The starting design was a 72-residue minibinder with no settled position on its target, a lipocalin-like domain-containing protein from Cytophagales. Every structure was computed, and every effect on binding was judged from a predicted interface rather than measured.

The target sequence: MSLSIKSILGILLVSWLPFCERNNTKKLLVNKWQFASINEIKKASQLDPKDLEKNTKEEQEELDKMLQDIYSKSYYEFTKDKKYIINKTQSREKGSWEFAEDGKRLLLTDSKGGSTILYIKELTNAKLTLAIGSDSLGKAMTLIPFK

The starting binder: SNKELAEKIKAKLRSILANGEPVSWVYLQNLLRIYIAATRPIDEPINLDYDSLTDDEREVYDLVVKIDEQQQ

Predicted structure:
């Protein structure tokens, strides 16, 4: 009686948790996001920190101004109908997004049929951290809601 | 527009060339990487090997090389 009923309820609750977490993750992801800082833009531009150290102060300030211009106009947007937009100052990429089977990766398919995998490292209502490429080490990019 | 940064980078490079403004090679390479990153899909690695670049990217690369040669 009680063991059988508790086991059935326990099984149902465990089976429900992954669905609830994935659904909540989708609700949080659907937003418009911008780079959190100049450092995130530098990561996206694949700038080598050792080379950045070689810039003069004036060169670094001018580089940061140019990068800030990108930051103010660039965004990543994910919509409820599973479309995405990546708007960079020189380019605008569109496509569809889906969660991979593990619920932790995003599969992006662009308009040309190209595929990209992003790993969600953190997602809250204030923060989205994505790993770009196949290696999450040191290449994670932090985004915040777009103003 | 999406073209604003690209044009700013090209204009800056052309201004450096025209005025003989002293800049480091590393700064020039950083400008080139930013130009390429702004135009390419997310997560695409940037390889500065000339044969790997598009015609548009090669135009900017050639500006960078011309500036560097001017400063020698």
């Amino acid at each position: 009686m009680s063991l059988s009923i508790k086991s059935i309820l326990g099984i149902l609750l465990v089976s429900w948790l992954p669905f609830c977490e994935r659904n909540n993750t989708k609700k949080l992801l659907v937003n418009k996001w911008q780079f959190a800082s100049i450092n995130e833009i530098k990561k996206a531009s694949q700038l080598d920190p050792k080379d950045l150290e070689k810039n003069t102060k004036e060169e670094q300030e001018e580089l940061d101004k140019m990068l800030q211009d990108i930051y103010s106009k660039s965004y990543y947007e994910f919509t409820k109908d599973k479309k995405y937009i990546i708007n960079k100052t020189q380019s605008r990429e569109k496509g569809s997004w889906e969660f991979a089977e593990d619920g932790k990766r995003l599969l992006l398919t662009d308009s040309k049929g190209g595929s990209t995998i992003l790993y969600i490292k953190e997602l809250t209502n204030a923060k989205l951290t994505l790993a770009i490429g196949s290696d999450s080490l040191g290449k994670a990019m932090t985004l915040i809601p777009f103003k | 527009s999406n073209k604003e940064l690209a044009e700013k980078i090209k204009a800056k490079l052309r201004s450096i060339l025209a005025n003989g403004e002293p800049v480091s090679w590393v700064y020039l390479q950083n400008l080139l990487r930013i130009y390429i990153a702004a135009t390419r899909p997310i997560d695409e690695p940037i390889n500065l090997d000339y044969d790997s670049l598009t015609d548009d990217e090669r135009e900017v690369y050639d500006l960078v090389v011309k500036i560097d040669e001017q400063q020698q």

Each step altered the parent sequence, meaning the best binder up to then. The first replacement was L31I, in the binder's second helix, where Leu31 had no reliable contacts to describe. Computed binding went up sharply, and Ile31 was kept. The binder now had a defined pose, with Ile31 against the target's Met66. Isoleucine branches closer to the backbone than leucine, and that shape may have fitted this hydrophobic spot better.

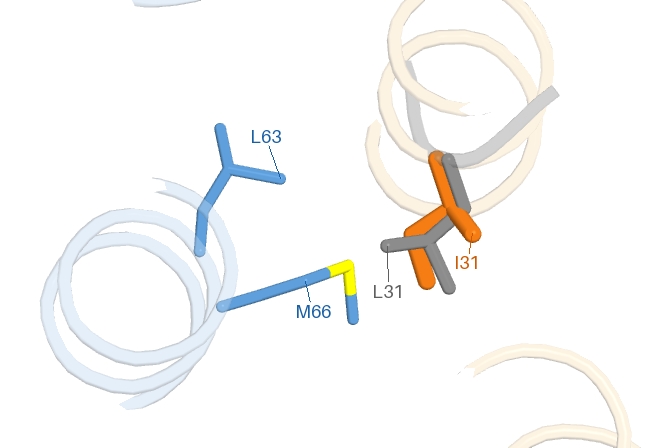
L31I beside the target's Leu63 and Met66, with the old side chain gray, the new one orange and target residues blue. Each close-up shows one of several predicted models, with close polar atoms joined by dashes; the description keeps to bonds found in a majority of the models.

Next came K3E in the first helix, where Lys3 only grazed the target's Thr89. Predicted binding held level, and the parent sequence stayed. Glu3 grazed the same residue, while the binder's Tyr35 gained a hydrogen bond to the target's Gln90. Charge probably mattered little at so peripheral a position.

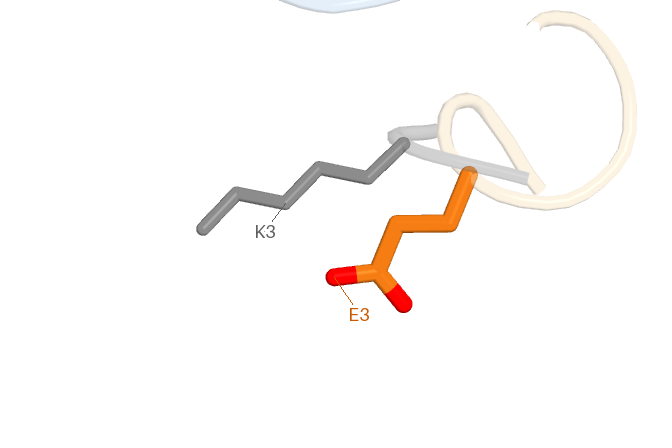
K3E, with no target residue near enough to draw.

R40K changed a loop residue whose backbone hydrogen-bonded to the target's Lys88. The predicted effect was neutral, so Arg40 remained. Lysine preserved both the positive charge and the bond, which needed no particular side chain.

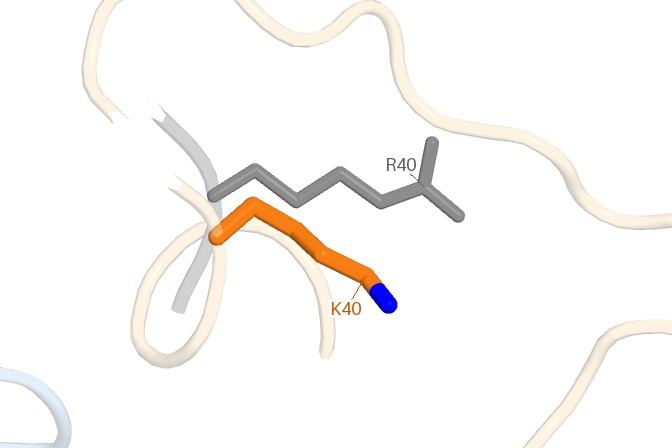
R40K, shown without target residues because none lies close enough.

In the second helix, Y27F took the hydroxyl off a ring that lay against the target's Glu59, Glu62 and Leu63. Computed binding hardly moved, and the parent sequence stood. Phe27 held the glutamates but not Leu63, and the binder's Lys12 reached the target's Glu62. The hydroxyl seemed dispensable.

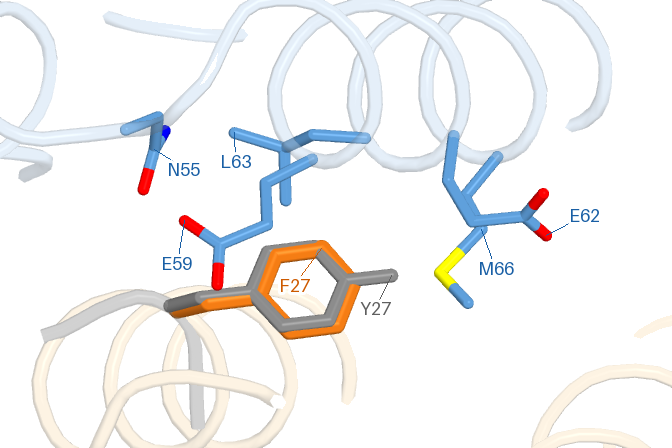
Y27F among the target's Glu59, Glu62, Leu63 and Met66.

The following step combined I9V, Y27A and A37M. Ile9 had rested on the target's Met66 and Ile70, Tyr27 on Glu59, Glu62 and Leu63, and Ala37 on Ser45, with a backbone hydrogen bond to Lys88. The set was predicted to weaken binding greatly and was dropped. No reliable pose survived. Lost packing at positions 9 and 27 or crowding at 37 could each have contributed.

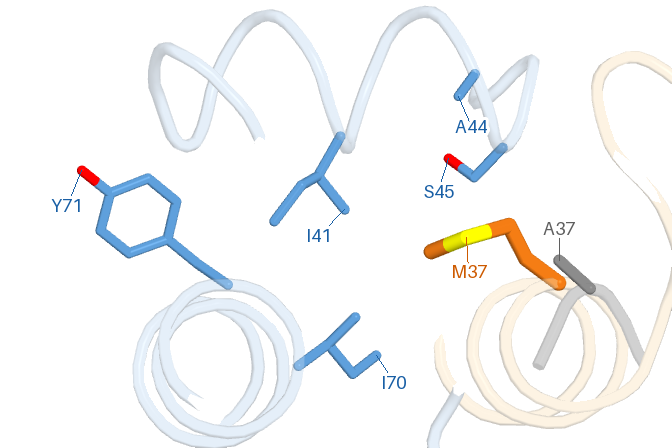
A37M near the target's Ala44, Ser45 and Ile70.

Then L5M, Y27F and D43I were made together. Leu5 had touched the target's Ile70 and Thr89, Tyr27 its usual patch around Glu62, and Asp43, in a loop, had hydrogen-bonded to Thr116. Computed binding went up, and all three entered the parent sequence.

Met5 lay on the target's Asp69 and Ile70, and Phe27 kept the tyrosine's partners. Ile43 packed against Tyr76, Leu118, Ile132 and Met141, with its backbone bonded to Thr116. Bringing a hydrocarbon to that hydrophobic strand surface was a plausible source of the gain, though this step could not isolate it.

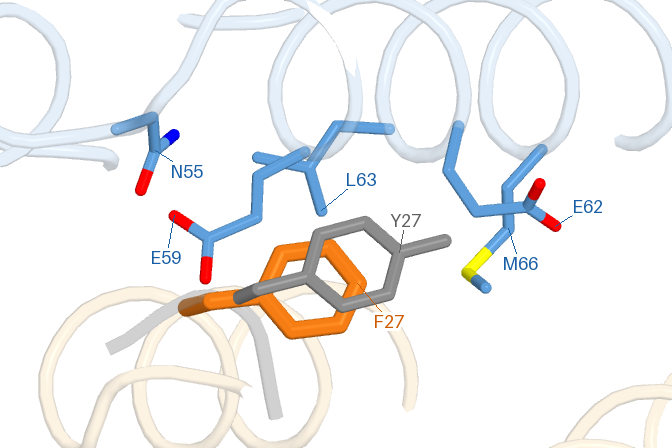
Y27F with the target's Asn55, Glu59, Glu62, Leu63 and Met66.

F27V, R33K and P41Q followed. Phe27 had covered the target's Glu59, Glu62 and Leu63, Arg33 had leaned on Leu47, and Pro41 on Glu93. The predicted effect was negative, and none was retained. Lys33 still met Leu47, but Val27 reached only Glu59 and Gln41 scarcely met Glu93. The binder's Ser24 also lost its hydrogen bonding to Glu59. Thinner packing may have been the cost.

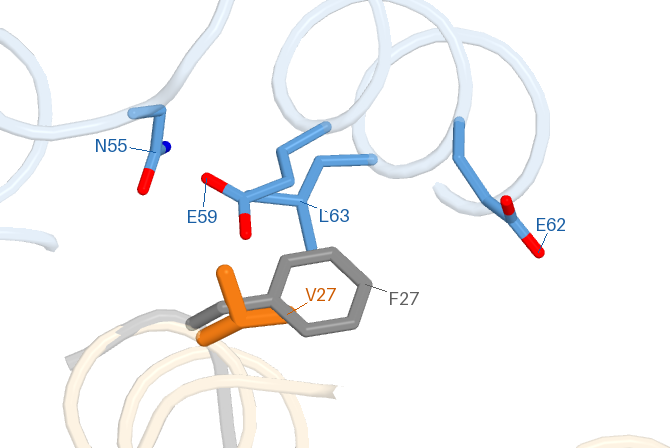
F27V next to the target's Glu59, Glu62 and Leu63.

N2Q lengthened a first-helix side chain that touched the target's Gln90 and hydrogen-bonded to its backbone. Computed binding was essentially unchanged, leaving Asn2 in place. Gln2 settled on the target's Ser91 instead, apparently an even trade.

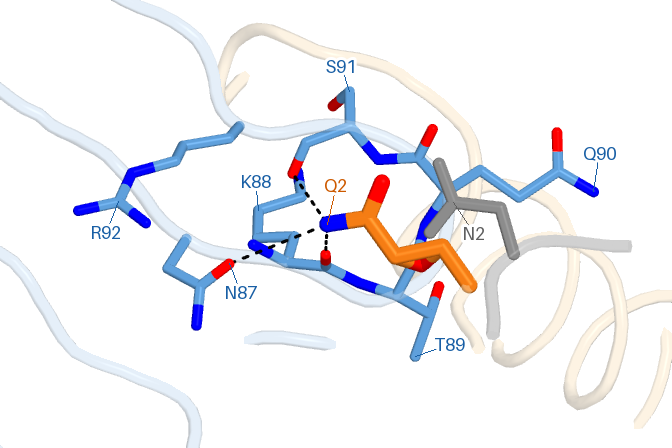
N2Q alongside the target's Thr89, Gln90 and Ser91.

With E44Q, an acid became an amide at a loop position whose backbone bonded to the target's Gln46. This replacement was predicted to strengthen binding greatly, and it joined the parent sequence. Gln44 made the same bond, so the contacts did not explain the gain. Shedding a charge beside the hydrophobic packing of the binder's Ile43 might have helped.

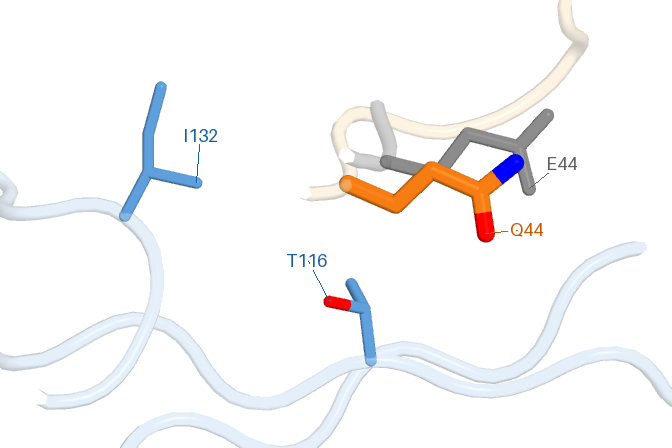
E44Q near the target's Thr116 and Ile132.

Back in the second helix, N30Q extended a residue resting on the target's Leu47 and Leu63. The predicted effect was negligible, and Asn30 stayed. Gln30 added contact with the target's Asp51 and a hydrogen bond to Asn55, perhaps offset by the cost of ordering a longer side chain.

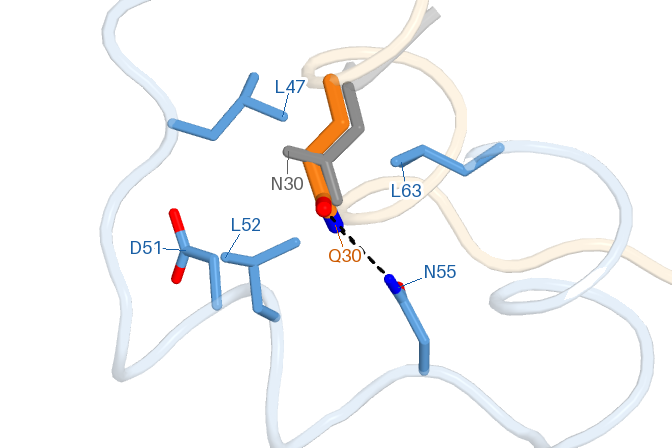
N30Q amid the target's Leu47, Asp51, Asn55 and Leu63.

The next step joined N2D, M5V and Q44E. Asn2 had been hydrogen-bonding to the target's Ser91 and Glu93, Met5 packing on Ile70 and Gln90 with a backbone bond to the latter, and Gln44 bonding to Gln46. Computed binding went down, so the set was discarded. Asp2 lost Glu93, plausibly through repulsion, and Val5 lost the backbone bond. Glu44 kept its bond but restored the charge whose removal had been favorable.

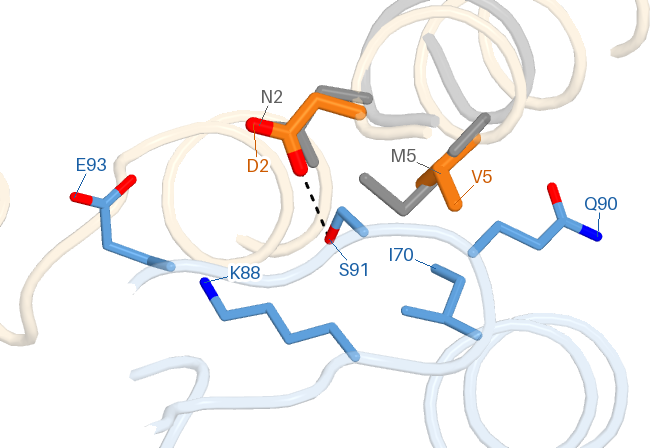
M5V and N2D facing the target's Ile70, Gln90, Ser91 and Glu93.

P45S replaced a loop proline that sat on the target's Ile132. It was predicted to weaken binding and was set aside. Ser45 of the binder only brushed the target's Gln46 and Ile132. Proline had probably supplied both a nonpolar surface and a stiffer loop.

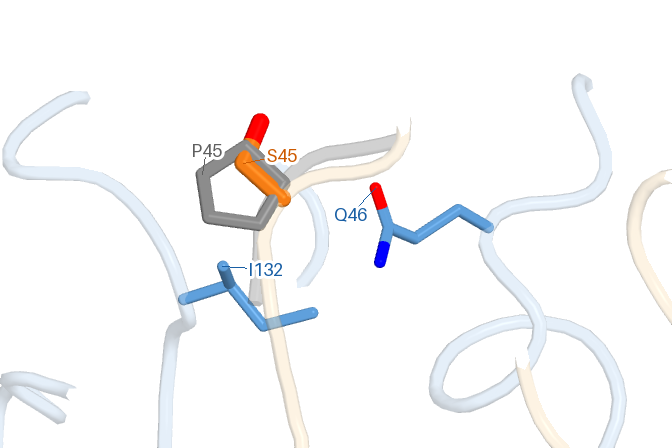
P45S by the target's Gln46 and Ile132.

E4S altered a first-helix residue in only faint contact with the target's Gln90. Computed binding fell, and Glu4 remained. Serine's contact was equally faint, leaving no explanation at the interface, although serine is generally a poorer helix former.

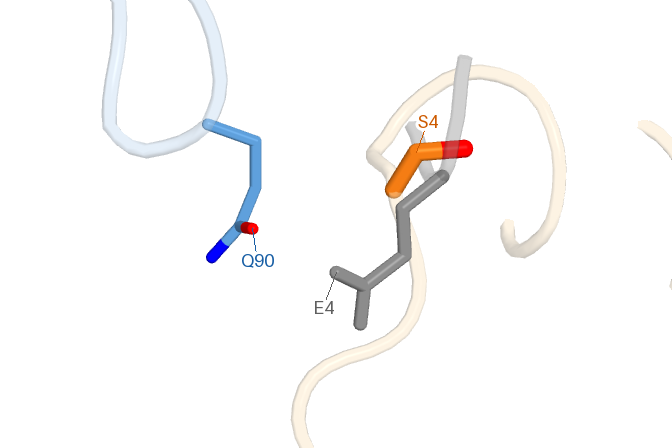
E4S near the target's Gln90.

At the binder's N-terminus, S1H changed a residue joined to the target's Gln90 by a hydrogen bond between backbones. The predicted effect was negative, so Ser1 stayed. His1 made no lasting contact, suggesting that serine had helped position the end of the chain.

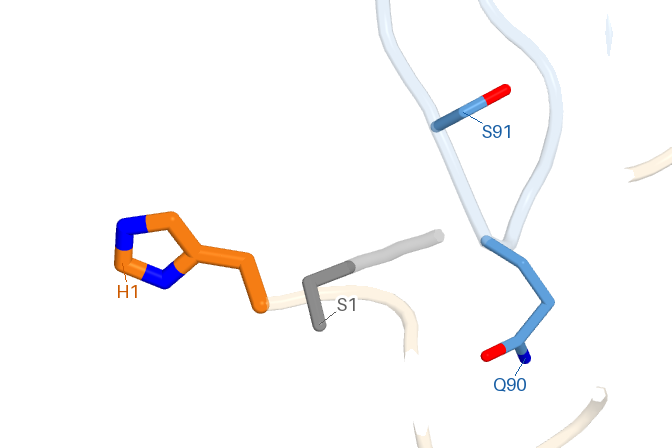
S1H with the target's Gln90 and Ser91.

S1A, M5P and A37F came as a group. Ser1 had bonded to the target's Gln90, Met5 had lain on Ile70 and Gln90, and Ala37 on Ser45, with its backbone bonded to Lys88. Together they were predicted to weaken binding, and the parent sequence was retained.

Ala1 let go of the target, and Pro5 traded Gln90 for Asp69, Lys73 and Thr89. Phe37 reached widely, including to the target's Phe35, Ile41 and Ile70, but the binder's Ile34 lost Met66 and Ile43 lost its bond to Thr116. The bulky ring or the helix proline may have shifted the fit.

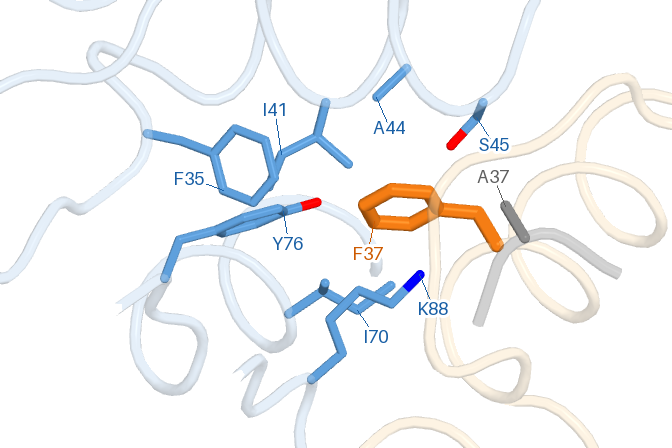
A37F surrounded by the target's Phe35, Ile41, Ser45, Ile70 and Lys88.

I34Y put an aromatic ring where the second helix packed against the target's Leu47, Met66 and Leu67. Computed binding dropped steeply, and Ile34 stayed. The binder no longer had a dependable pose, probably because tyrosine was too large and polar for this hydrophobic site.

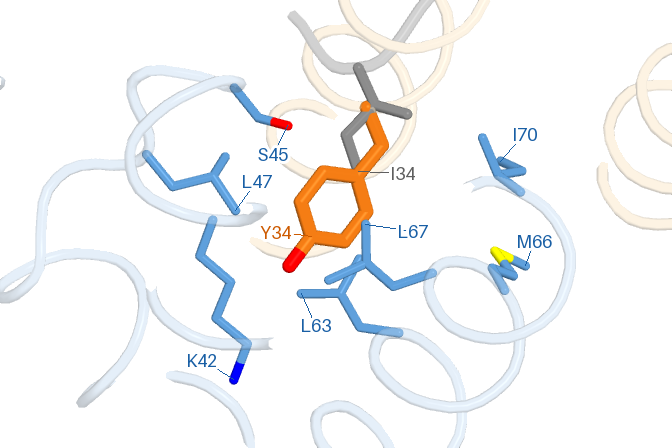
I34Y against the target's Leu47, Met66 and Leu67.

R33L, I34V and P41K were then tried together. Arg33 had touched the target's Leu47 and hydrogen-bonded to the Gln46 backbone, Ile34 had met Leu47, Met66 and Leu67, and Pro41 had rested on Glu93. The predicted effect was strongly negative, and the set was rejected. Leu33 lost the hydrogen bond and Val34 lost Met66. Lys41 formed salt bridges with the target's Glu93 and Asp110, which seemingly could not compensate.

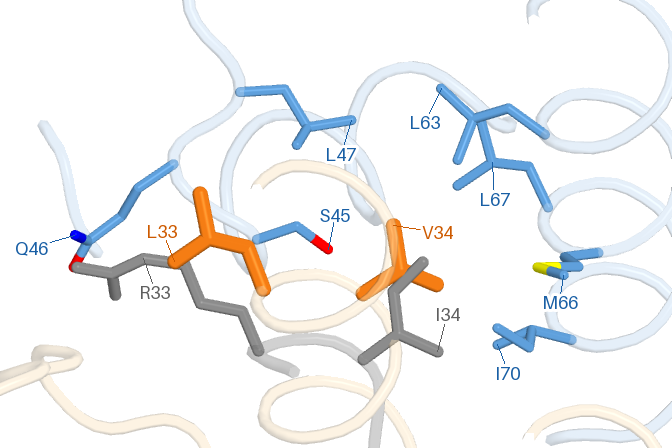
I34V and R33L near the target's Gln46, Leu47, Met66 and Leu67.

The best design overall carried L5M, Y27F, L31I, D43I and E44Q. Its interface was confidently modelled, and its computed binding was far above that of the start.

The final sequence: SNKEMAEKIKAKLRSILANGEPVSWVFLQNILRIYIAATRPIIQPINLDYDSLTDDEREVYDLVVKIDEQQQ

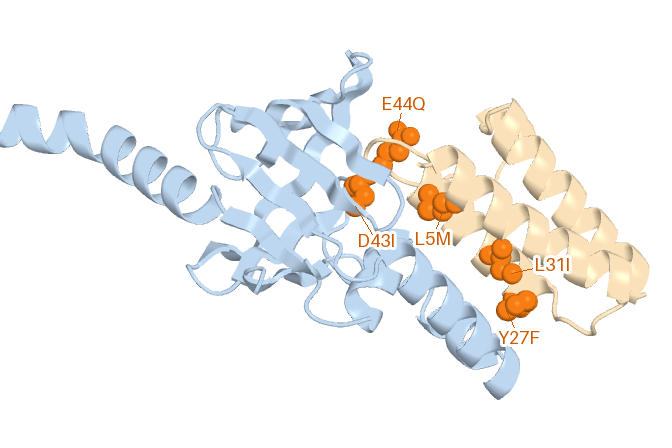
The final complex, with the target pale blue, the binder pale orange and side chains that differ from the start as orange spheres.

For this target, the predictions favored isoleucine at binder positions 31 and 34, against the hydrophobic surface around the target's Leu47, Met66 and Leu67, and an aromatic ring at 27, over Glu59, Glu62 and Leu63. In the binder's loop, they favored neutral Gln44 and Pro45, with Ile43 on the target's Leu118, Ile132 and Met141. At the N-terminus, they favored keeping Glu4, and Ser1 bonded to the target's Gln90. Support for Ile43, Met5, Arg33, a small residue at 37 and a large one at 27 came only from combined replacements.

The predictions argued against tyrosine at binder position 34, glutamate at 44, serine at 4 or 45 and histidine at 1. They also argued against chasing extra hydrogen bonds or salt bridges at the expense of close packing.